Reading a nanobody interface on the NETI protein

A tyrosine sits in a loop near the end of the NETI protein from Tepidibacter, offering a binder both an aromatic face and a hydroxyl group. The site around it spans loops, strands and a helix, mixing charged and hydrophobic side chains. The binder is a nanobody (VHH) of 121 residues.

Target sequence: MDYKNLLGLELEEVENILKRKNITYVIREIRGHKDKETLKIPRVIMVKEKDNIIELVITYFSDFLK

Starting nanobody: QVQLVESGGGLVQPGGSLRLSCAASGITFSEYIVGWYRQAPGKQRELVARSYTAGVTYYADSVKGRFTISRDNDKSTVYLQMNSLKPEDTAVYYCNIRIVNPDYPGPPESWGQGTQVTVSS

Folding the sequences together gives this model.
Amino acid sequence: MDYKNLLGLELEEVENILKRKNITYVIREIRGHKDKETLKIPRVIMVKEKDNIIELVITYFSDFLK
Amino acid sequence: QVQLVESGGGLVQPGGSLRLSCAASGITFSEYIVGWYRQAPGKQRELVARSYTAGVTYYADSVKGRFTISRDNDKSTVYLQMNSLKPEDTAVYYCNIRIVNPDYPGPPESWGQGTQVTVSS
Repeated sequence: MDYKNLLGLELEEVENILKRKNITYVIREIRGHKDKETLKIPRVIMVKEKDNIIELVITYFSDFLK
Repeated sequence: QVQLVESGGGLVQPGGSLRLSCAASGITFSEYIVGWYRQAPGKQRELVARSYTAGVTYYADSVKGRFTISRDNDKSTVYLQMNSLKPEDTAVYYCNIRIVNPDYPGPPESWGQGTQVTVSS
């Protein structure tokens, strides 16, 4: 599966895709210094694969998606 | 290991209210996304509400304005206040936690055993 298609999607949507495919994943949250200025539902900004485990890197800040 | 204990389910008439609680032990709750899923007979389990670590909340469209999720990190407890209940809300409700730091020791996801909510005359 080409995981680049998951970038920019909301976390819930990515989770639904991975669960339908029975793919195991973990989440890593990026935390910023400017908490709560513009917080939105988190989106996946990076997908890493190591040892058959998919790591979803998520952020709450829309600027990371530009 | 993490244990999740759900409570607050039961039988209620349409238009009624229930408050679900899910207490966790053995974890630092602030490192977790916490939420509630539900599953009606013959249907897939669906996400109802979620509280993210940054204070953002999510609600399924079918429950917006009626359900409120809240969390108390000091008590490691998540709540679901359910108002204006409808028969279509009848389901087993499951507490779910998922860690957002994969370096943190413990399982990446944990589920409660479920609590039945029945909305009927």

Numbering runs sequentially along each chain, without an antibody scheme. All structures and outcomes here are computed predictions, not laboratory measurements. Each trial changes the parent sequence, meaning the best design so far, and is compared with it.

What happens with Y52F, I99T and D103R? The binder's Y52, in CDR2, rests against target P42 and Y60. In CDR3, I99 grazes target I27 and D103 forms a salt bridge with target R28. Predicted affinity decreases sharply, and no reliable complex emerges. Placing arginine opposite arginine is a plausible cause, though the lost hydroxyl at 52 may also matter.

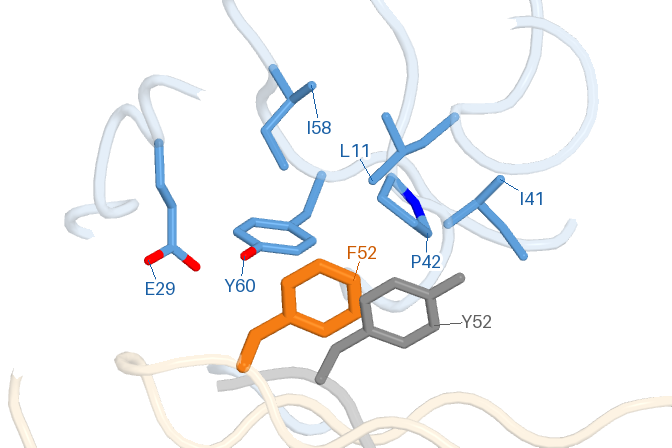
Y52F near target I41, P42 and Y60, with the old side chain gray, the new one orange and target residues blue. These views use one predicted model apiece and draw its polar contacts as dashes; the discussion ignores those that don't recur across predictions.

How do S30Q and V100Y fare? The binder's S30, in CDR1, brushes target R31, while V100 lies against target I27 and E29 and shares a backbone hydrogen bond with the latter. The variant scores far below the parent sequence. Its placement is uncertain, but a bulky ring at 100 could push the paired backbones apart.

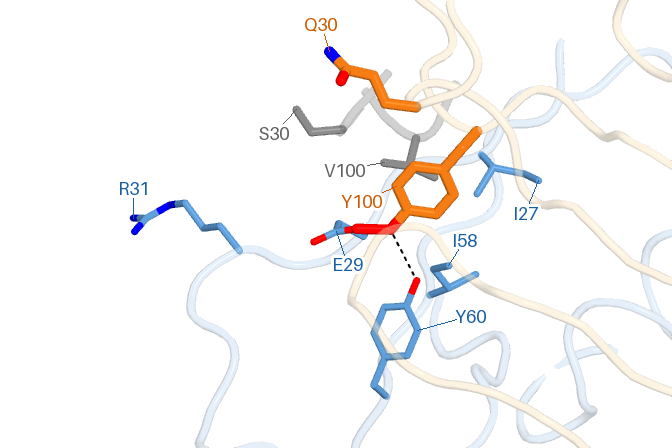
V100Y and S30Q with target I27, E29 and R31.

What comes of S30A, Y52S and R98K? Besides the serine and tyrosine already described, this changes the binder's R98 in CDR3, which pairs with target E15, hydrogen bonds to the side chain and backbone of target Y25, and leans on target Y25 and I27. Predicted affinity drops steeply, with no dependable binding mode. Serine cannot cover the surface an aromatic ring does, and lysine has fewer ways to donate hydrogen bonds than arginine.

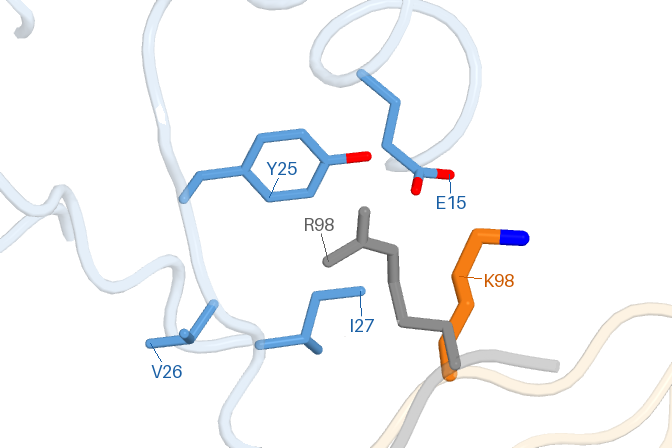
R98K beside target E15, Y25 and I27.

And if R98K comes with S30V and N101S? The binder's R98 spans target E15, Y25 and I27, whereas S30 only skims target R31 and N101 skims target I27 and R28. This scores plainly below the parent sequence. K98 keeps the salt bridge and the I27 contact but loses target Y25, and neither V30 nor S101 holds a lasting contact. Those losses may add up to the decrease.

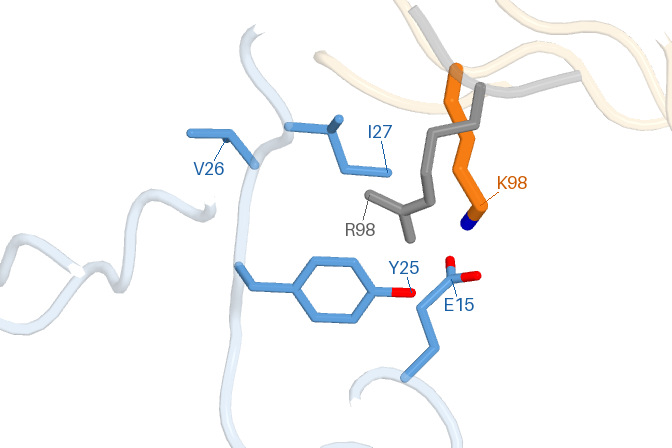
R98K with target E15, Y25, V26 and I27.

Where do T53P, Y58P and R98N lead? In the binder's CDR2, T53 hydrogen bonds to target E29 and Y58 lies against target E12 and I41; R98 pairs with target E15. The result is a large decrease in predicted affinity and an unresolved complex. Proline lacks a hydroxyl and restricts the backbone, so the pair may distort CDR2.

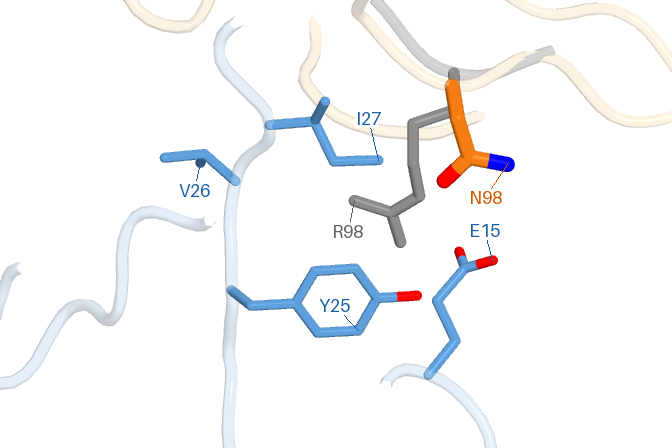
R98N, overlaid on the earlier pose, near target E15, Y25 and I27.

What is the effect of R50Y with N101G? The binder's R50, in CDR2, forms a salt bridge with E15 on the target helix, and N101 lightly meets target I27 and R28. The pair scores well below the parent sequence, and the nanobody finds no clear position. Tyrosine cannot supply the charge this acidic patch probably favors, and glycine may loosen CDR3.

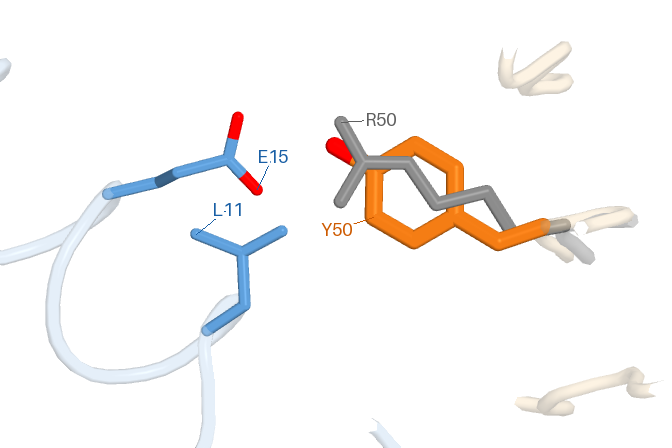
R50Y, overlaid on the earlier pose, beside target L11 and E15.

How about T28I, A54G and Y104L? The binder's A54 touches target Y60, while T28 and Y104 make no persistent contact. Predicted affinity is essentially unchanged, and the parent sequence stays. I28 and L104 remain off the interface, and G54 just grazes target E29, L39 and Y60. The alanine methyl seems to contribute little.

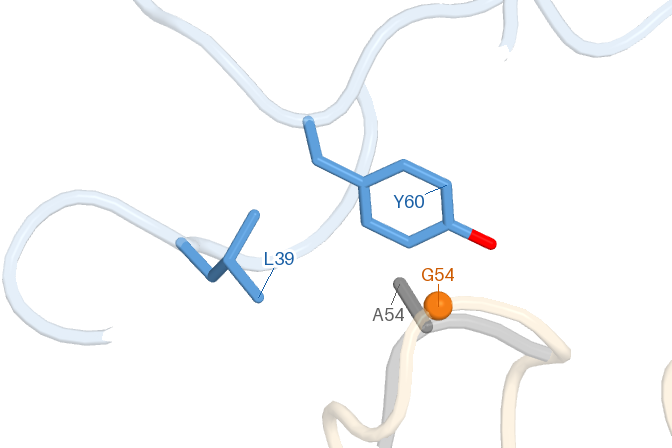
A54G next to target L39 and Y60.

What do I33T and R98L do together? The binder's I33, in CDR1, brushes target L11 and I27, and R98 bonds to target E15 and Y25. The design scores far lower, without a trustworthy pose. Threonine brings polarity to a hydrophobic spot just as leucine removes the polar links at 98; their effects cannot be separated here.

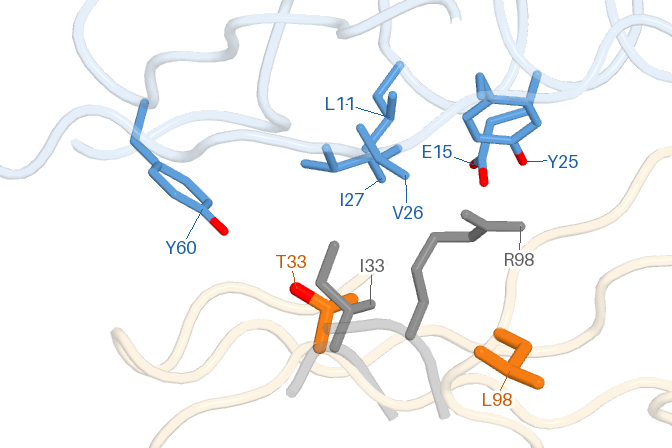
R98L and I33T, overlaid on the earlier pose, with target L11, E15, Y25 and I27.

What follows from R50P, N101M and P102K? The binder's R50 pairs with target E15, N101 skims the target strand, and P102 sits against target V26 and R28. Predicted affinity decreases greatly, and the docking is uncertain. Likely liabilities include the missing charge at 50 and a flexible, positive lysine near target R28.

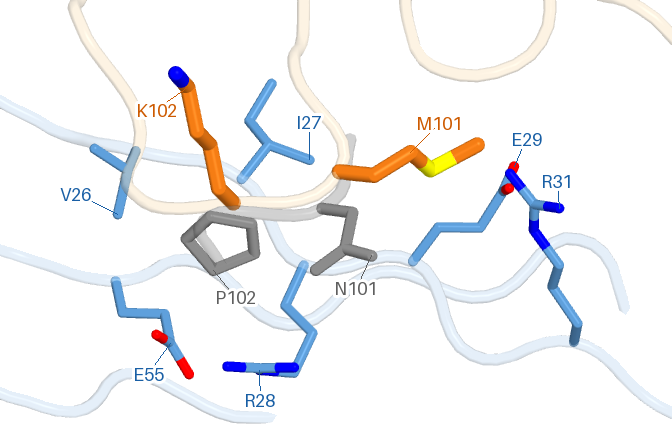
P102K and N101M, overlaid on the earlier pose, near target V26, I27 and R28.

How does the interface respond to Y52D, Y58R and P102S? The binder's Y52 covers target P42 and Y60, Y58 meets target E12 and I41, and P102 meets target V26 and R28. The variant scores below the parent sequence, and its pose shifts. D52 pairs with target R31 and touches Y60, R58 lies along target K40 and I41, and S102 only brushes target V26 and I27. The binder's E31 and R50 lose their salt bridges to target R31 and E15, so the new charge pair apparently fails to repay the rearrangement.

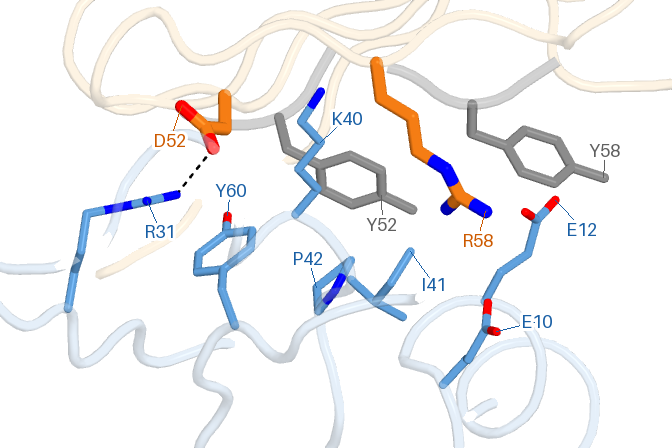
Y52D and Y58R among target E12, R31, K40, I41 and Y60.

What do Y52I, V56M and R98W bring? The binder's V56 nestles against target L39, K40, I41 and Y60, near Y52's contact with target P42, while R98 reaches target E15 and Y25. Predicted affinity falls a long way, leaving no credible arrangement. All the replacements are hydrophobic, but their shapes may fit poorly.

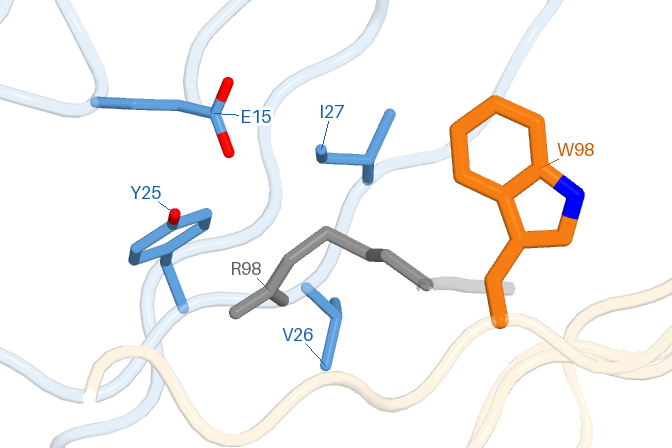
R98W near target E15, Y25 and I27.

What is the outcome of T53Y, V100P and P108L? The binder's T53 and the backbone of V100 both hydrogen bond to target E29, and P108 touches target V26. This set scores far below the parent sequence and cannot be placed reliably. Proline has no backbone NH to donate, which could disrupt the pairing at 100, and tyrosine may crowd position 53.

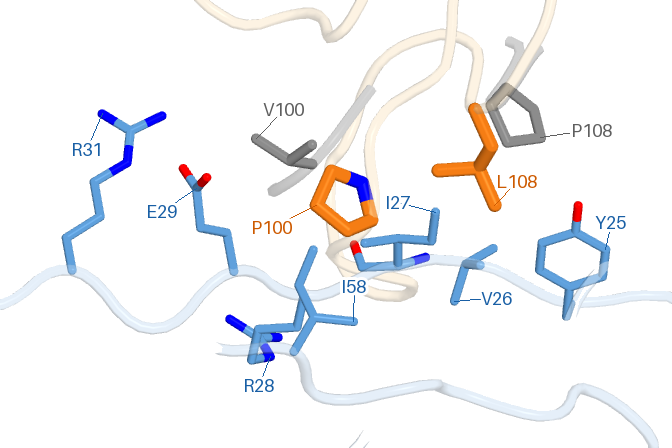
V100P and P108L, overlaid on the earlier pose, along target V26, I27 and E29.

How do T53P, P102G and E109G turn out? The binder's T53 bonds to target E29, P102 rests on target V26 and R28, and E109 grazes target K19. A steep decrease in predicted affinity follows, with no settled pose. The hydroxyl at 53 is gone, and the glycines may make CDR3 costlier to hold in shape.

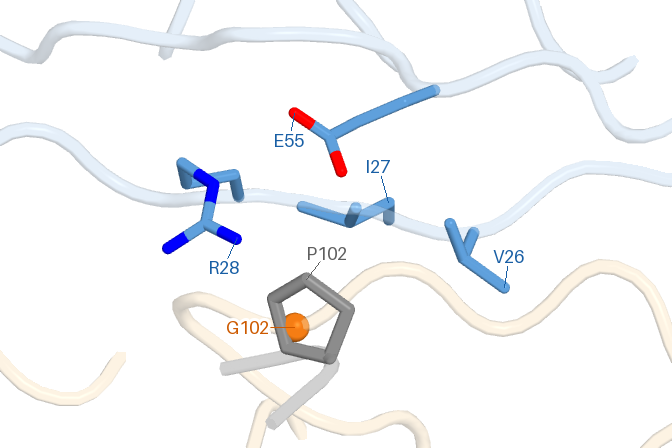
P102G, overlaid on the earlier pose, beside target V26 and R28.

What happens with E31K and Y58L? The binder's E31, in CDR1, forms a salt bridge with target R31, and Y58 lies against target E12 and I41. Predicted affinity increases, and both swaps enter the parent sequence. K31 has no stable contact, while L58 keeps both of the tyrosine's partners. Leucine may fit there more neatly, but the contacts alone do not explain the gain.

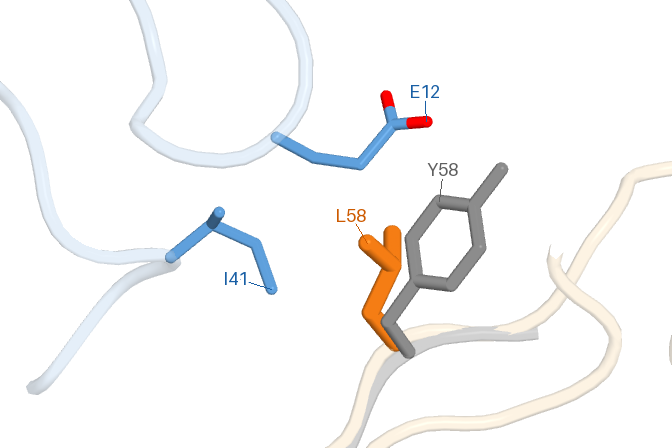
Y58L against target E12 and I41.

What about K31E, I33L and V56T? The binder's K31 is unengaged, I33 brushes target L11 and I27, and V56 meets target L39, K40, I41 and Y60. The variant scores above the parent sequence, so all three carry forward. T56 touches target K40 and hydrogen bonds to its backbone, L33 also skims target Y60, and E31 has no steady partner. The binder's Y52 and P108 gain contact with target E12 and V26, respectively. Threonine adds a hydroxyl to a valine-like shape, which may help, though no swap is isolated.

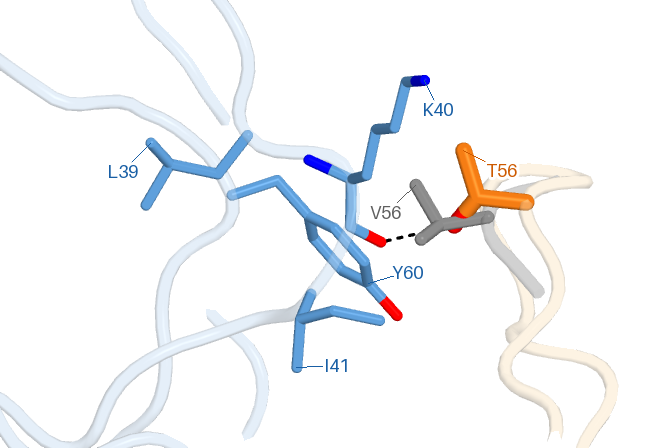
V56T beside target L39, K40, I41 and Y60.

Where do Y52F, T56N and R98Y leave the design? The binder's Y52 now hydrogen bonds to target E12 while touching target I41, P42 and Y60. T56 bonds to the target K40 backbone, and R98 to target E15 and Y25. Predicted affinity decreases heavily, and the binding mode becomes unclear. Phenylalanine cannot make the bond to E12, one of several polar links at risk.

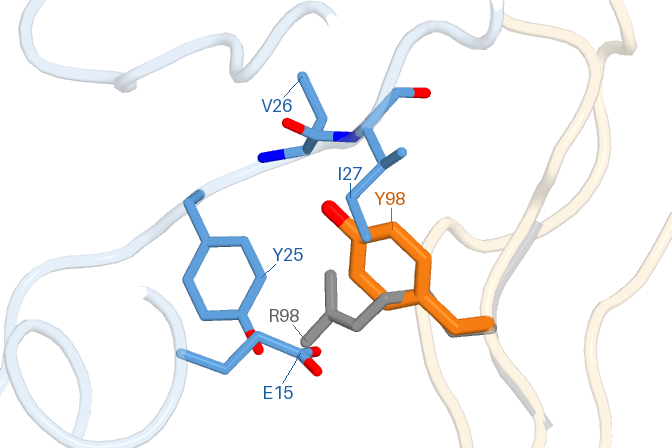
R98Y, overlaid on the earlier pose, near target E15, Y25 and I27.

How do L58Y, R98L and P108Y compare? The binder's L58 touches target E12 and I41, R98 engages target E15, Y25 and I27, and P108 touches target V26. They score far below the parent sequence. Y58 retains only target E12, L98 only target I27, and Y108 still meets target V26, which the binder's P102 lets go. Thinning contacts in both CDR2 and CDR3 may be too costly.

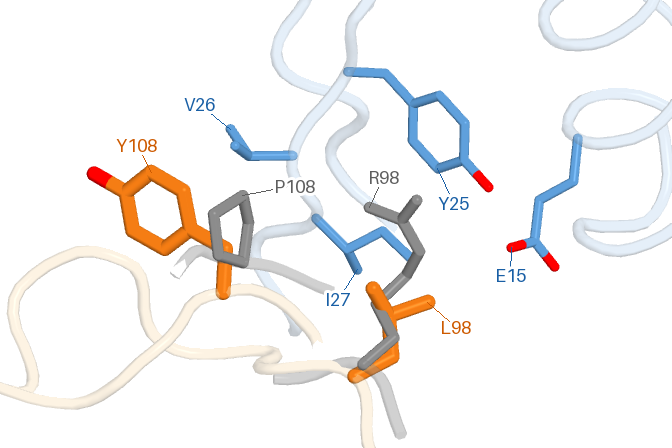
R98L and P108Y with target E15, Y25, V26 and I27.

What results from R98D, P102Y and D103S? The binder's R98 and D103 pair with target E15 and R28, respectively, and P102 lies against the target strand. Predicted affinity is much lower, and no convincing complex forms. Aspartate at 98 probably repels target E15, while serine at 103 cannot make a salt bridge.

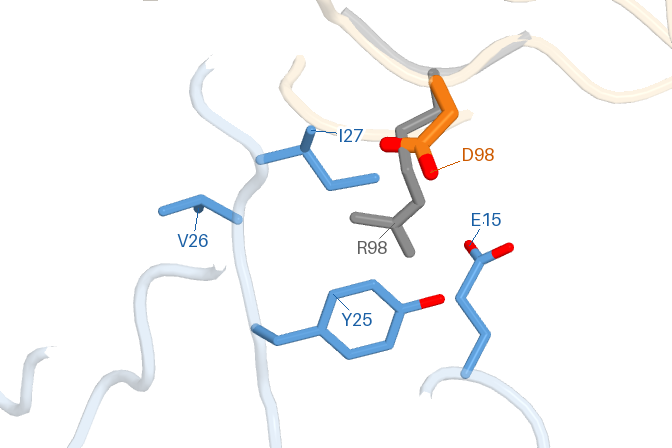
R98D, overlaid on the earlier pose, beside target E15, Y25 and I27.

What comes of A54N, T56H and R98L? The binder's A54 touches target Y60, T56 bonds to the target K40 backbone, and R98 engages target E15, Y25 and I27. Predicted affinity increases, and this becomes the parent sequence. N54 keeps target Y60 and adds a hydrogen bond to the target L39 backbone. H56 rests on target K40, L98 on target I27, and the binder's T53 gains packing against target E29. The binder's L47 loses target E12, and its P102 and P108 lose target V26. New CDR2 contacts may offset these losses. R98L also appears in two much poorer variants, so its effect seems to depend on its companions.

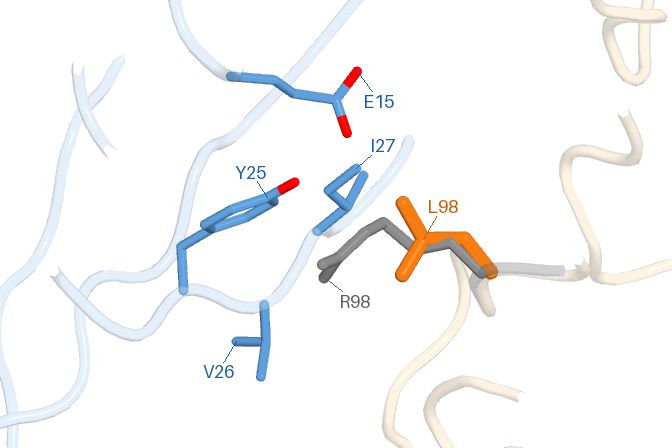
R98L near target E15, Y25, V26 and I27.

This design is the best overall and scores far above the start, with a confidently predicted interface. It carries I33L, A54N, V56H, Y58L and R98L, and its E31 again pairs with target R31.

Final nanobody: QVQLVESGGGLVQPGGSLRLSCAASGITFSEYLVGWYRQAPGKQRELVARSYTNGHTLYADSVKGRFTISRDNDKSTVYLQMNSLKPEDTAVYYCNILIVNPDYPGPPESWGQGTQVTVSS

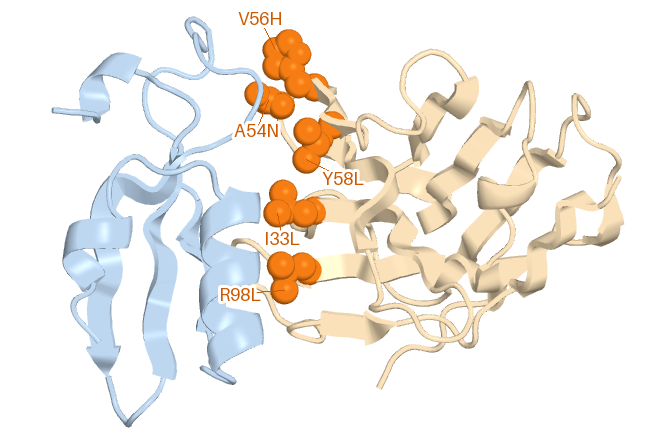
The final complex, with the target pale blue, the binder pale orange and side chains that differ from the start as orange spheres.

The predictions favor a binder that grips this target with both CDR2 and CDR3. In CDR2, they favor a positive R50 facing target E12 and E15, a tyrosine at 52 that bonds to target E12 while covering target I41, P42 and Y60, and a small hydroxyl-bearing T53 for target E29 and Y60. The best designs offer a hydrogen bond to the target loop backbone from position 54 or 56, and put leucine at 58 against target I41.

In CDR3, they favor a compact V100 whose backbone pairs with target E29, proline at 102, and an acidic D103 opposite target R28. Position 98 touches target I27 as either arginine or leucine, though leucine succeeds only alongside N54 and H56. The salt bridge from the binder's E31 appears dispensable.

The predictions disfavor new prolines at the contact positions, bulky rings at 53, 98 or 100, replacing R50 or Y52, and like charges at 98 and 103 facing target E15 and R28. Because every trial combines swaps, these preferences are inferences rather than isolated effects.